The starting design is a 65-residue minibinder that lays its second helix across a DUF4440 domain-containing protein from Lysobacter, with its first helix alongside. All structures and outcomes here are computed, with each sequence change judged from a modelled interface rather than an experiment.

Target: MAALGMTLALSGLTPLAAAAQDPMAAQHRHCEREFERTSEALGDAFARRDLNRFMAGFAEDAVQVNSLGQVLNGKPAITAFYRAVMANEYVFKRTLLAQTISQCSSAVVVDRIEFTIPSAGITLHAIDVANWARVRGQWRLSADTTTPIANP

Starting design: MSETTKPSERALDMILNAKDDDQRDGLIYLLVVYLQKKGVDTPKDMKTVEEAEEIVDKLVEEDES

On the second helix, the binder's Tyr29 meets the target's Asn66, Leu68 and Phe81 and hydrogen-bonds to the Ser67 backbone. On the first, Met14 rests against the target's Ser119 and Ala120. Edited residues below are the binder's, and the partners they touch are the target's. Each mutant is built on and compared with the current lead, initially the starting design.

Gln23 touches Ala87 and Asn88 and hydrogen-bonds to both, while Val33 sits against Ser67, Leu68 and Leu124. What does Gln23Met + Val33Ala do?

Prediction: Strongly deleterious, with no reliable placement of the binder. Losing an amide and shrinking a hydrophobic contact could each contribute.

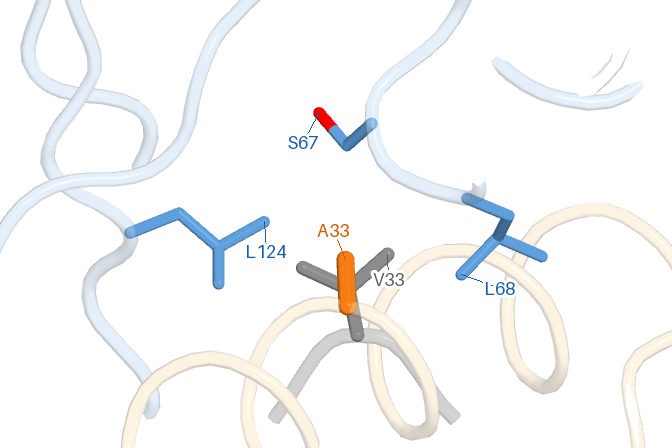
Val33Ala near the target's Ser67, Leu68 and Leu124, with the old side chain gray, the new one orange and target residues blue. Each close-up shows one of several predicted models, with close polar atoms joined by dashes; only those that persist from model to model count as bonds in the text.

The side chain of Gln23 hydrogen-bonds to the Ala87 backbone. How does Gln23Glu fare?

Prediction: A weaker binder is expected. Only the bond from the binder's backbone to Asn88 survives, probably because glutamate cannot donate a hydrogen bond to a backbone carbonyl.

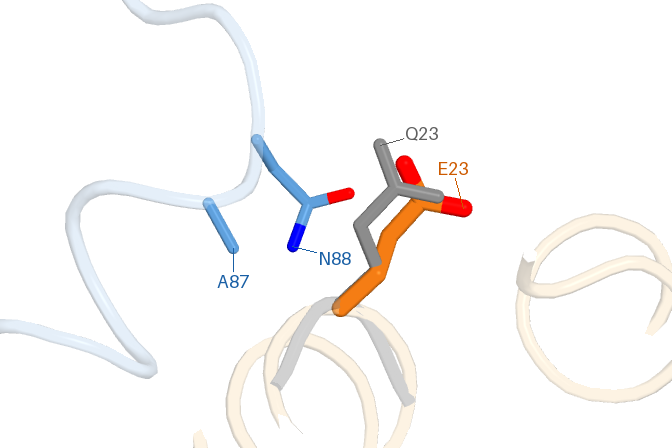
Gln23Glu beside the target's Ala87 and Asn88.

Leu27, one helical turn from Gln23, also touches Asn88. What follows from Gln23Lys + Leu27Arg?

Prediction: The predicted effect is strongly negative, and no trustworthy pose emerges. Two long, charged side chains may be hard to accommodate at this uncharged patch.

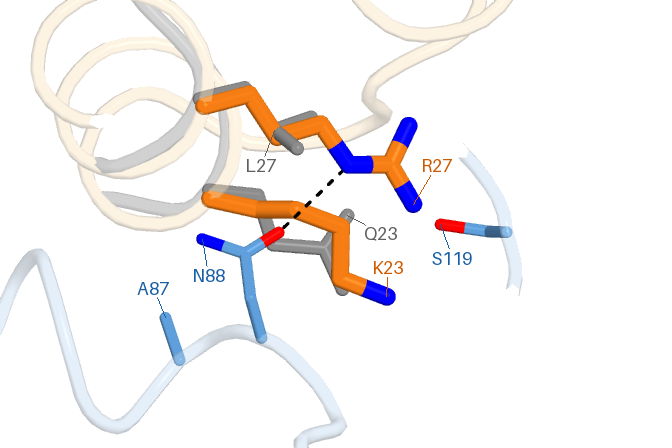
Gln23Lys + Leu27Arg with the target's Ala87, Asn88 and Ser119.

Val32 leans on Leu68, and the backbone of Lys44, in a loop, hydrogen-bonds to Gln70. What about Val32Met + Lys44Leu?

Prediction: The pair is predicted to be deleterious. Both contacts persist and the binder's Tyr29 gains Val85, so the contacts do not explain the decline.

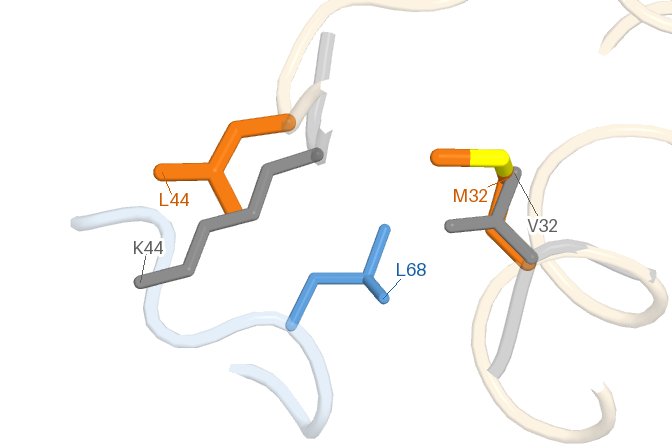
Val32Met + Lys44Leu near the target's Leu68.

Leu27 touches Asn88, and Tyr34 covers the strand residues Ile122 and Leu124. How does Leu27Gln + Tyr34His compare?

Prediction: It is expected to bind more weakly. Gln27 adds a hydrogen bond to Asn88, but His34 loses Leu124 and Gln23 fits less closely against Asn88. The new bond may not repay the lost hydrophobic cover.

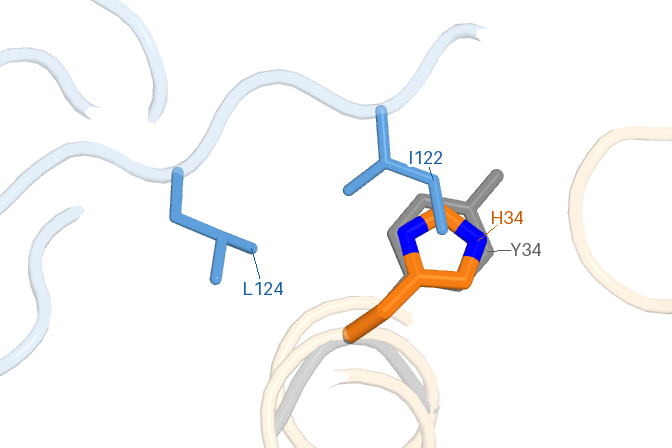
Tyr34His beside the target's Ile122 and Leu124.

Val32Ile adds one carbon to the side chain against Leu68. What is the effect?

Prediction: The predicted effect is negative. Ile32 still meets Leu68, but Lys44 loses its bond to Gln70. Extra bulk may bring no benefit here, which would also fit the methionine mutant.

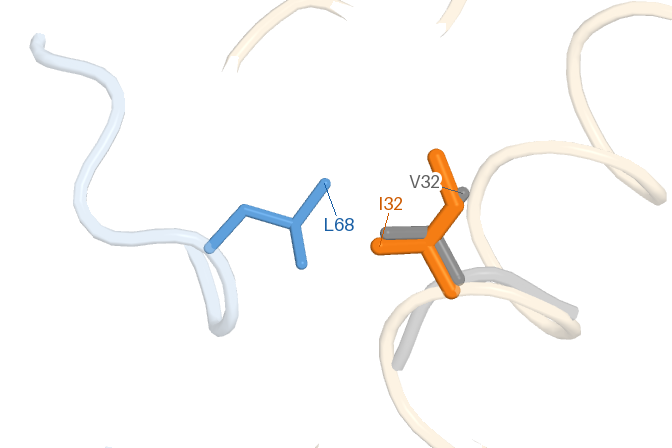
Val32Ile beside the target's Leu68.

Gln23 and Leu27 share the Ala87–Asn88 patch. What happens with Gln23Met + Leu27Phe?

Prediction: A weaker binder is expected. Phe27 trades Asn88 for Ile117, Ala120 and Ile122, and Leu30 gains Leu124. However, Met23 cannot hydrogen-bond to Ala87, and Pro7 loses Ile122. These losses may outweigh the new packing, though neither edit is isolated.

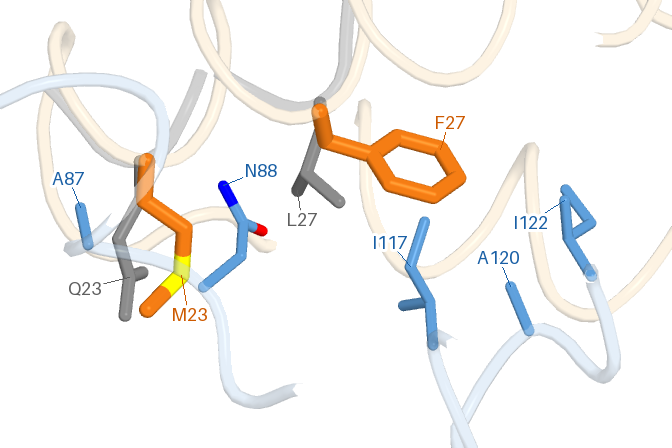
Gln23Met + Leu27Phe with the target's Ala87, Asn88, Ile117, Ala120 and Ile122.

Leu30 contacts Phe115 and Ile117, while Val49, in the third helix, has no consistent partner. How does Leu30Phe + Val49Ala fare?

Prediction: The pair is predicted to be beneficial and becomes the current lead. Phe30 keeps both partners and adds Val85 and Asn88. Pro7 shifts from Ile122 to Gly121, Gln23 loosens against Asn88, and Tyr34 loses Leu124. The ring plausibly fills a largely hydrophobic hollow better, but although Ala49 stays off the interface, its contribution cannot be excluded.

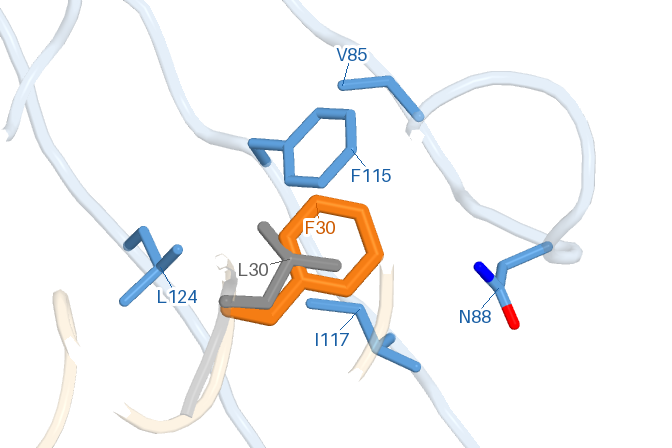
Leu30Phe among the target's Val85, Asn88, Phe115, Ile117 and Leu124.

Glu51, also in the third helix, makes no lasting target contact. What does Glu51Gln do?

Prediction: It is predicted to be neutral and is not kept. Gln51 finds no partner either, so this charge probably matters little to the interface.

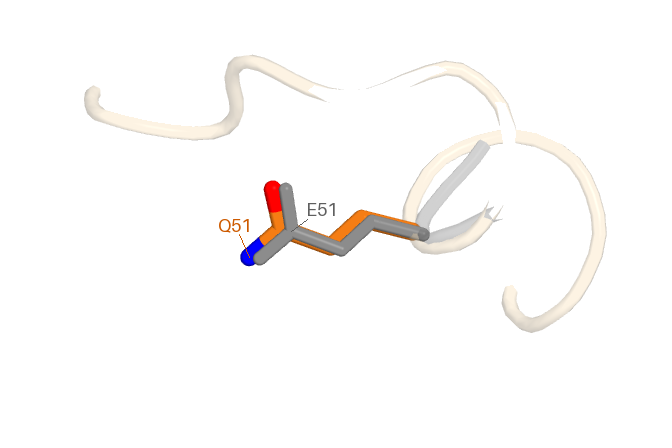
Glu51Gln, with no target residue close enough to draw.

In the current lead, Tyr34 touches Ile122, and Lys44 touches Leu68 and bonds to Gln70. What comes of Tyr34Ile + Lys44Glu?

Prediction: The predicted effect is negative. Ile34 keeps Ile122, but Glu44 only grazes Gln70. Phe30 also loses Asn88, and the binder's Lys37 loses a hydrogen bond to the Thr123 backbone. Either edit could be loosening the fit.

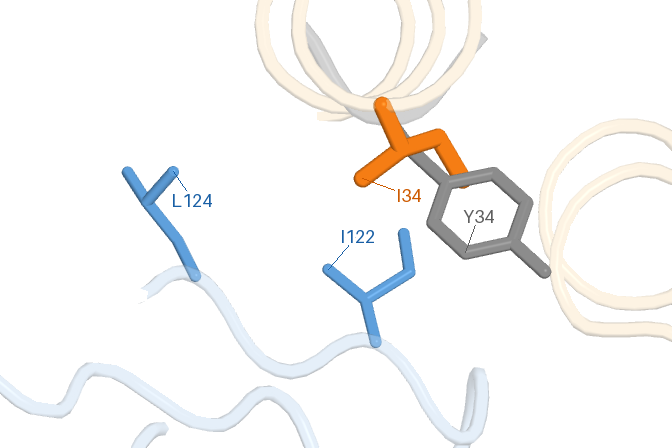
Tyr34Ile beside the target's Ile122 and Leu124.

Asp22 lies against Arg83 on a target helix. What changes with Asp22Glu?

Prediction: The edit is predicted to be neutral, so Asp22 stays. Glu22 keeps Arg83, and Phe30 picks up Leu124. Either acid seems to suit the positively charged neighbor.

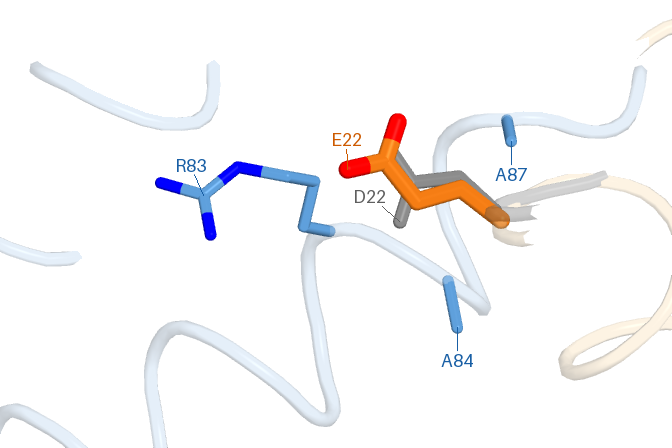
Asp22Glu near the target's Arg83, Ala84 and Ala87.

Arg10, in the first helix, rests against Ala120. How does Arg10Leu compare?

Prediction: It is expected to be a weaker binder. Leu10 still touches Ala120, leaving no clear explanation in the contacts.

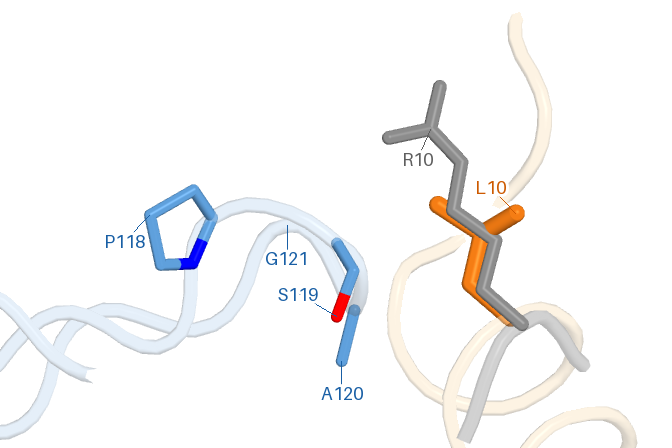
Arg10Leu near the target's Pro118, Ser119, Ala120 and Gly121.

In the current lead, Gln23 holds Asn88 through a backbone hydrogen bond. What about the shorter amide of Gln23Asn?

Prediction: It is predicted to be deleterious, although Asn23 keeps that bond and adds others to Asn88 and the Ala87 backbone. Being a donor is apparently not enough, and glutamine's length may matter too.

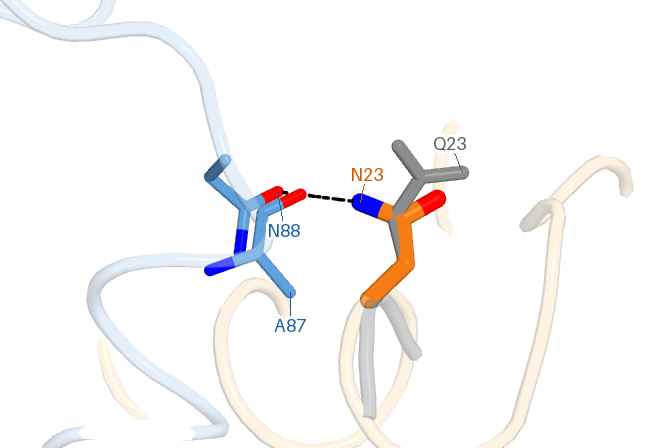
Gln23Asn beside the target's Ala87 and Asn88.

Gln36 only brushes Leu68. What does the same shortening do in Gln36Asn?

Prediction: The predicted effect is neutral, and the edit is dropped. Asn36 is just as peripheral, which probably explains the tolerance.

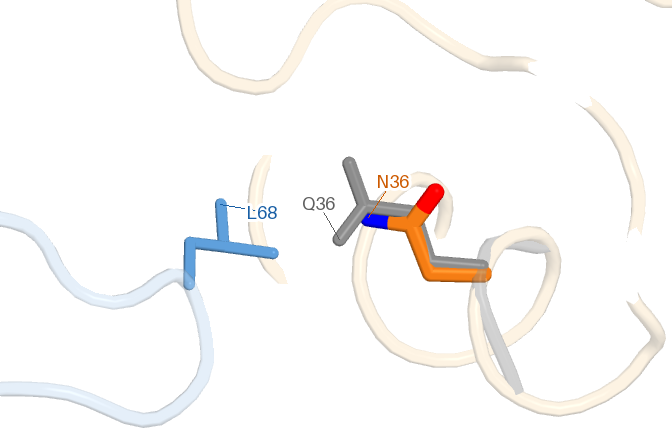
Gln36Asn near the target's Leu68.

Gly26 makes glancing contact with Ala84, Val85 and Asn88. What follows from Gly26Leu?

Prediction: A much weaker binder is expected. Leu26 presses against Ala84 and Val85, but Asp22 loses Arg83, and both Gln23 and Leu27 lose Asn88. The side chain likely wedges apart helices that glycine lets approach closely.

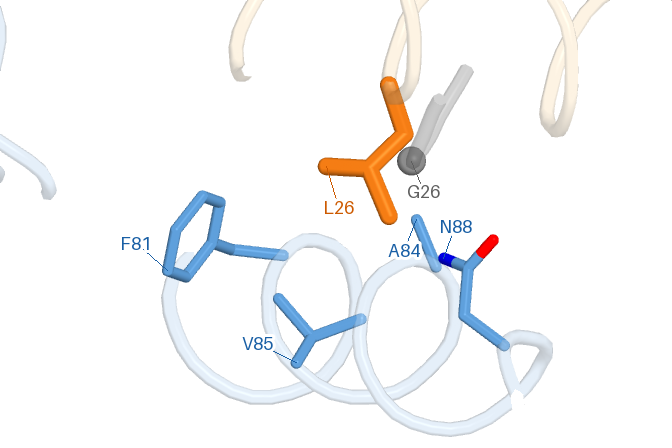
Gly26Leu facing the target's Phe81, Ala84, Val85 and Asn88.

Pro7, at the start of the first helix, touches Gly121. How does Pro7Asn fare?

Prediction: The predicted effect is positive, making this the current lead. Asn7 keeps the contact and hydrogen-bonds to the Gly121 backbone. Phe30 and Tyr34 gain Leu124 and Lys37 gains Pro148, while the Lys37–Thr123 and Lys44–Gln70 bonds disappear. An amide probably suits glycine's accessible backbone, to which proline cannot donate a hydrogen bond.

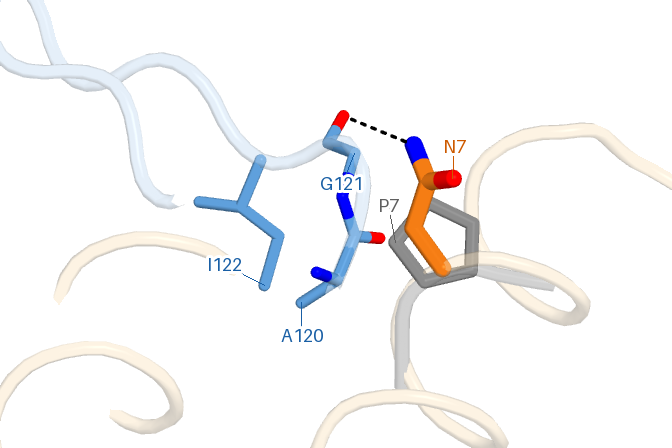
Pro7Asn beside the target's Ala120, Gly121 and Ile122.

The best design overall carries Pro7Asn + Leu30Phe + Val49Ala. It has a confidently modelled interface and is expected to be a stronger binder than the starting design.

Final design: MSETTKNSERALDMILNAKDDDQRDGLIYFLVVYLQKKGVDTPKDMKTAEEAEEIVDKLVEEDES

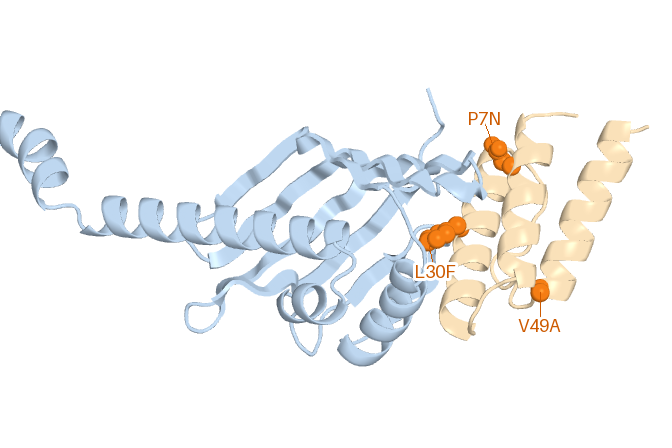
The final complex, with the target pale blue, the binder pale orange and the side chains that differ from the start as orange spheres.

The predictions favor a hydrophobic center on the binder's second helix. Phenylalanine at position 30 spans the target's Val85, Phe115, Ile117 and Leu124, with Tyr34 covering Ile122 and Leu124. Val32 and Val33 lie against Leu68, beside the Tyr29 anchor, which no mutant changes. Position 26 appears to need very little bulk where it faces the target's helix.

Around that center, the predictions favor neutral amides that reach the target's backbone: Asn7 at Gly121 and Gln23 at Ala87. They prefer arginine to leucine at position 10, accept either acid at 22, and tolerate the conservative changes tried at 36 and 51. They argue against filling position 26, enlarging Val32 or replacing Gln23, and, on the weaker evidence of paired edits, against changing Leu27, Val33, Tyr34 or Lys44. A new contact is not enough by itself, since several mutants gain one and are still predicted to bind more weakly.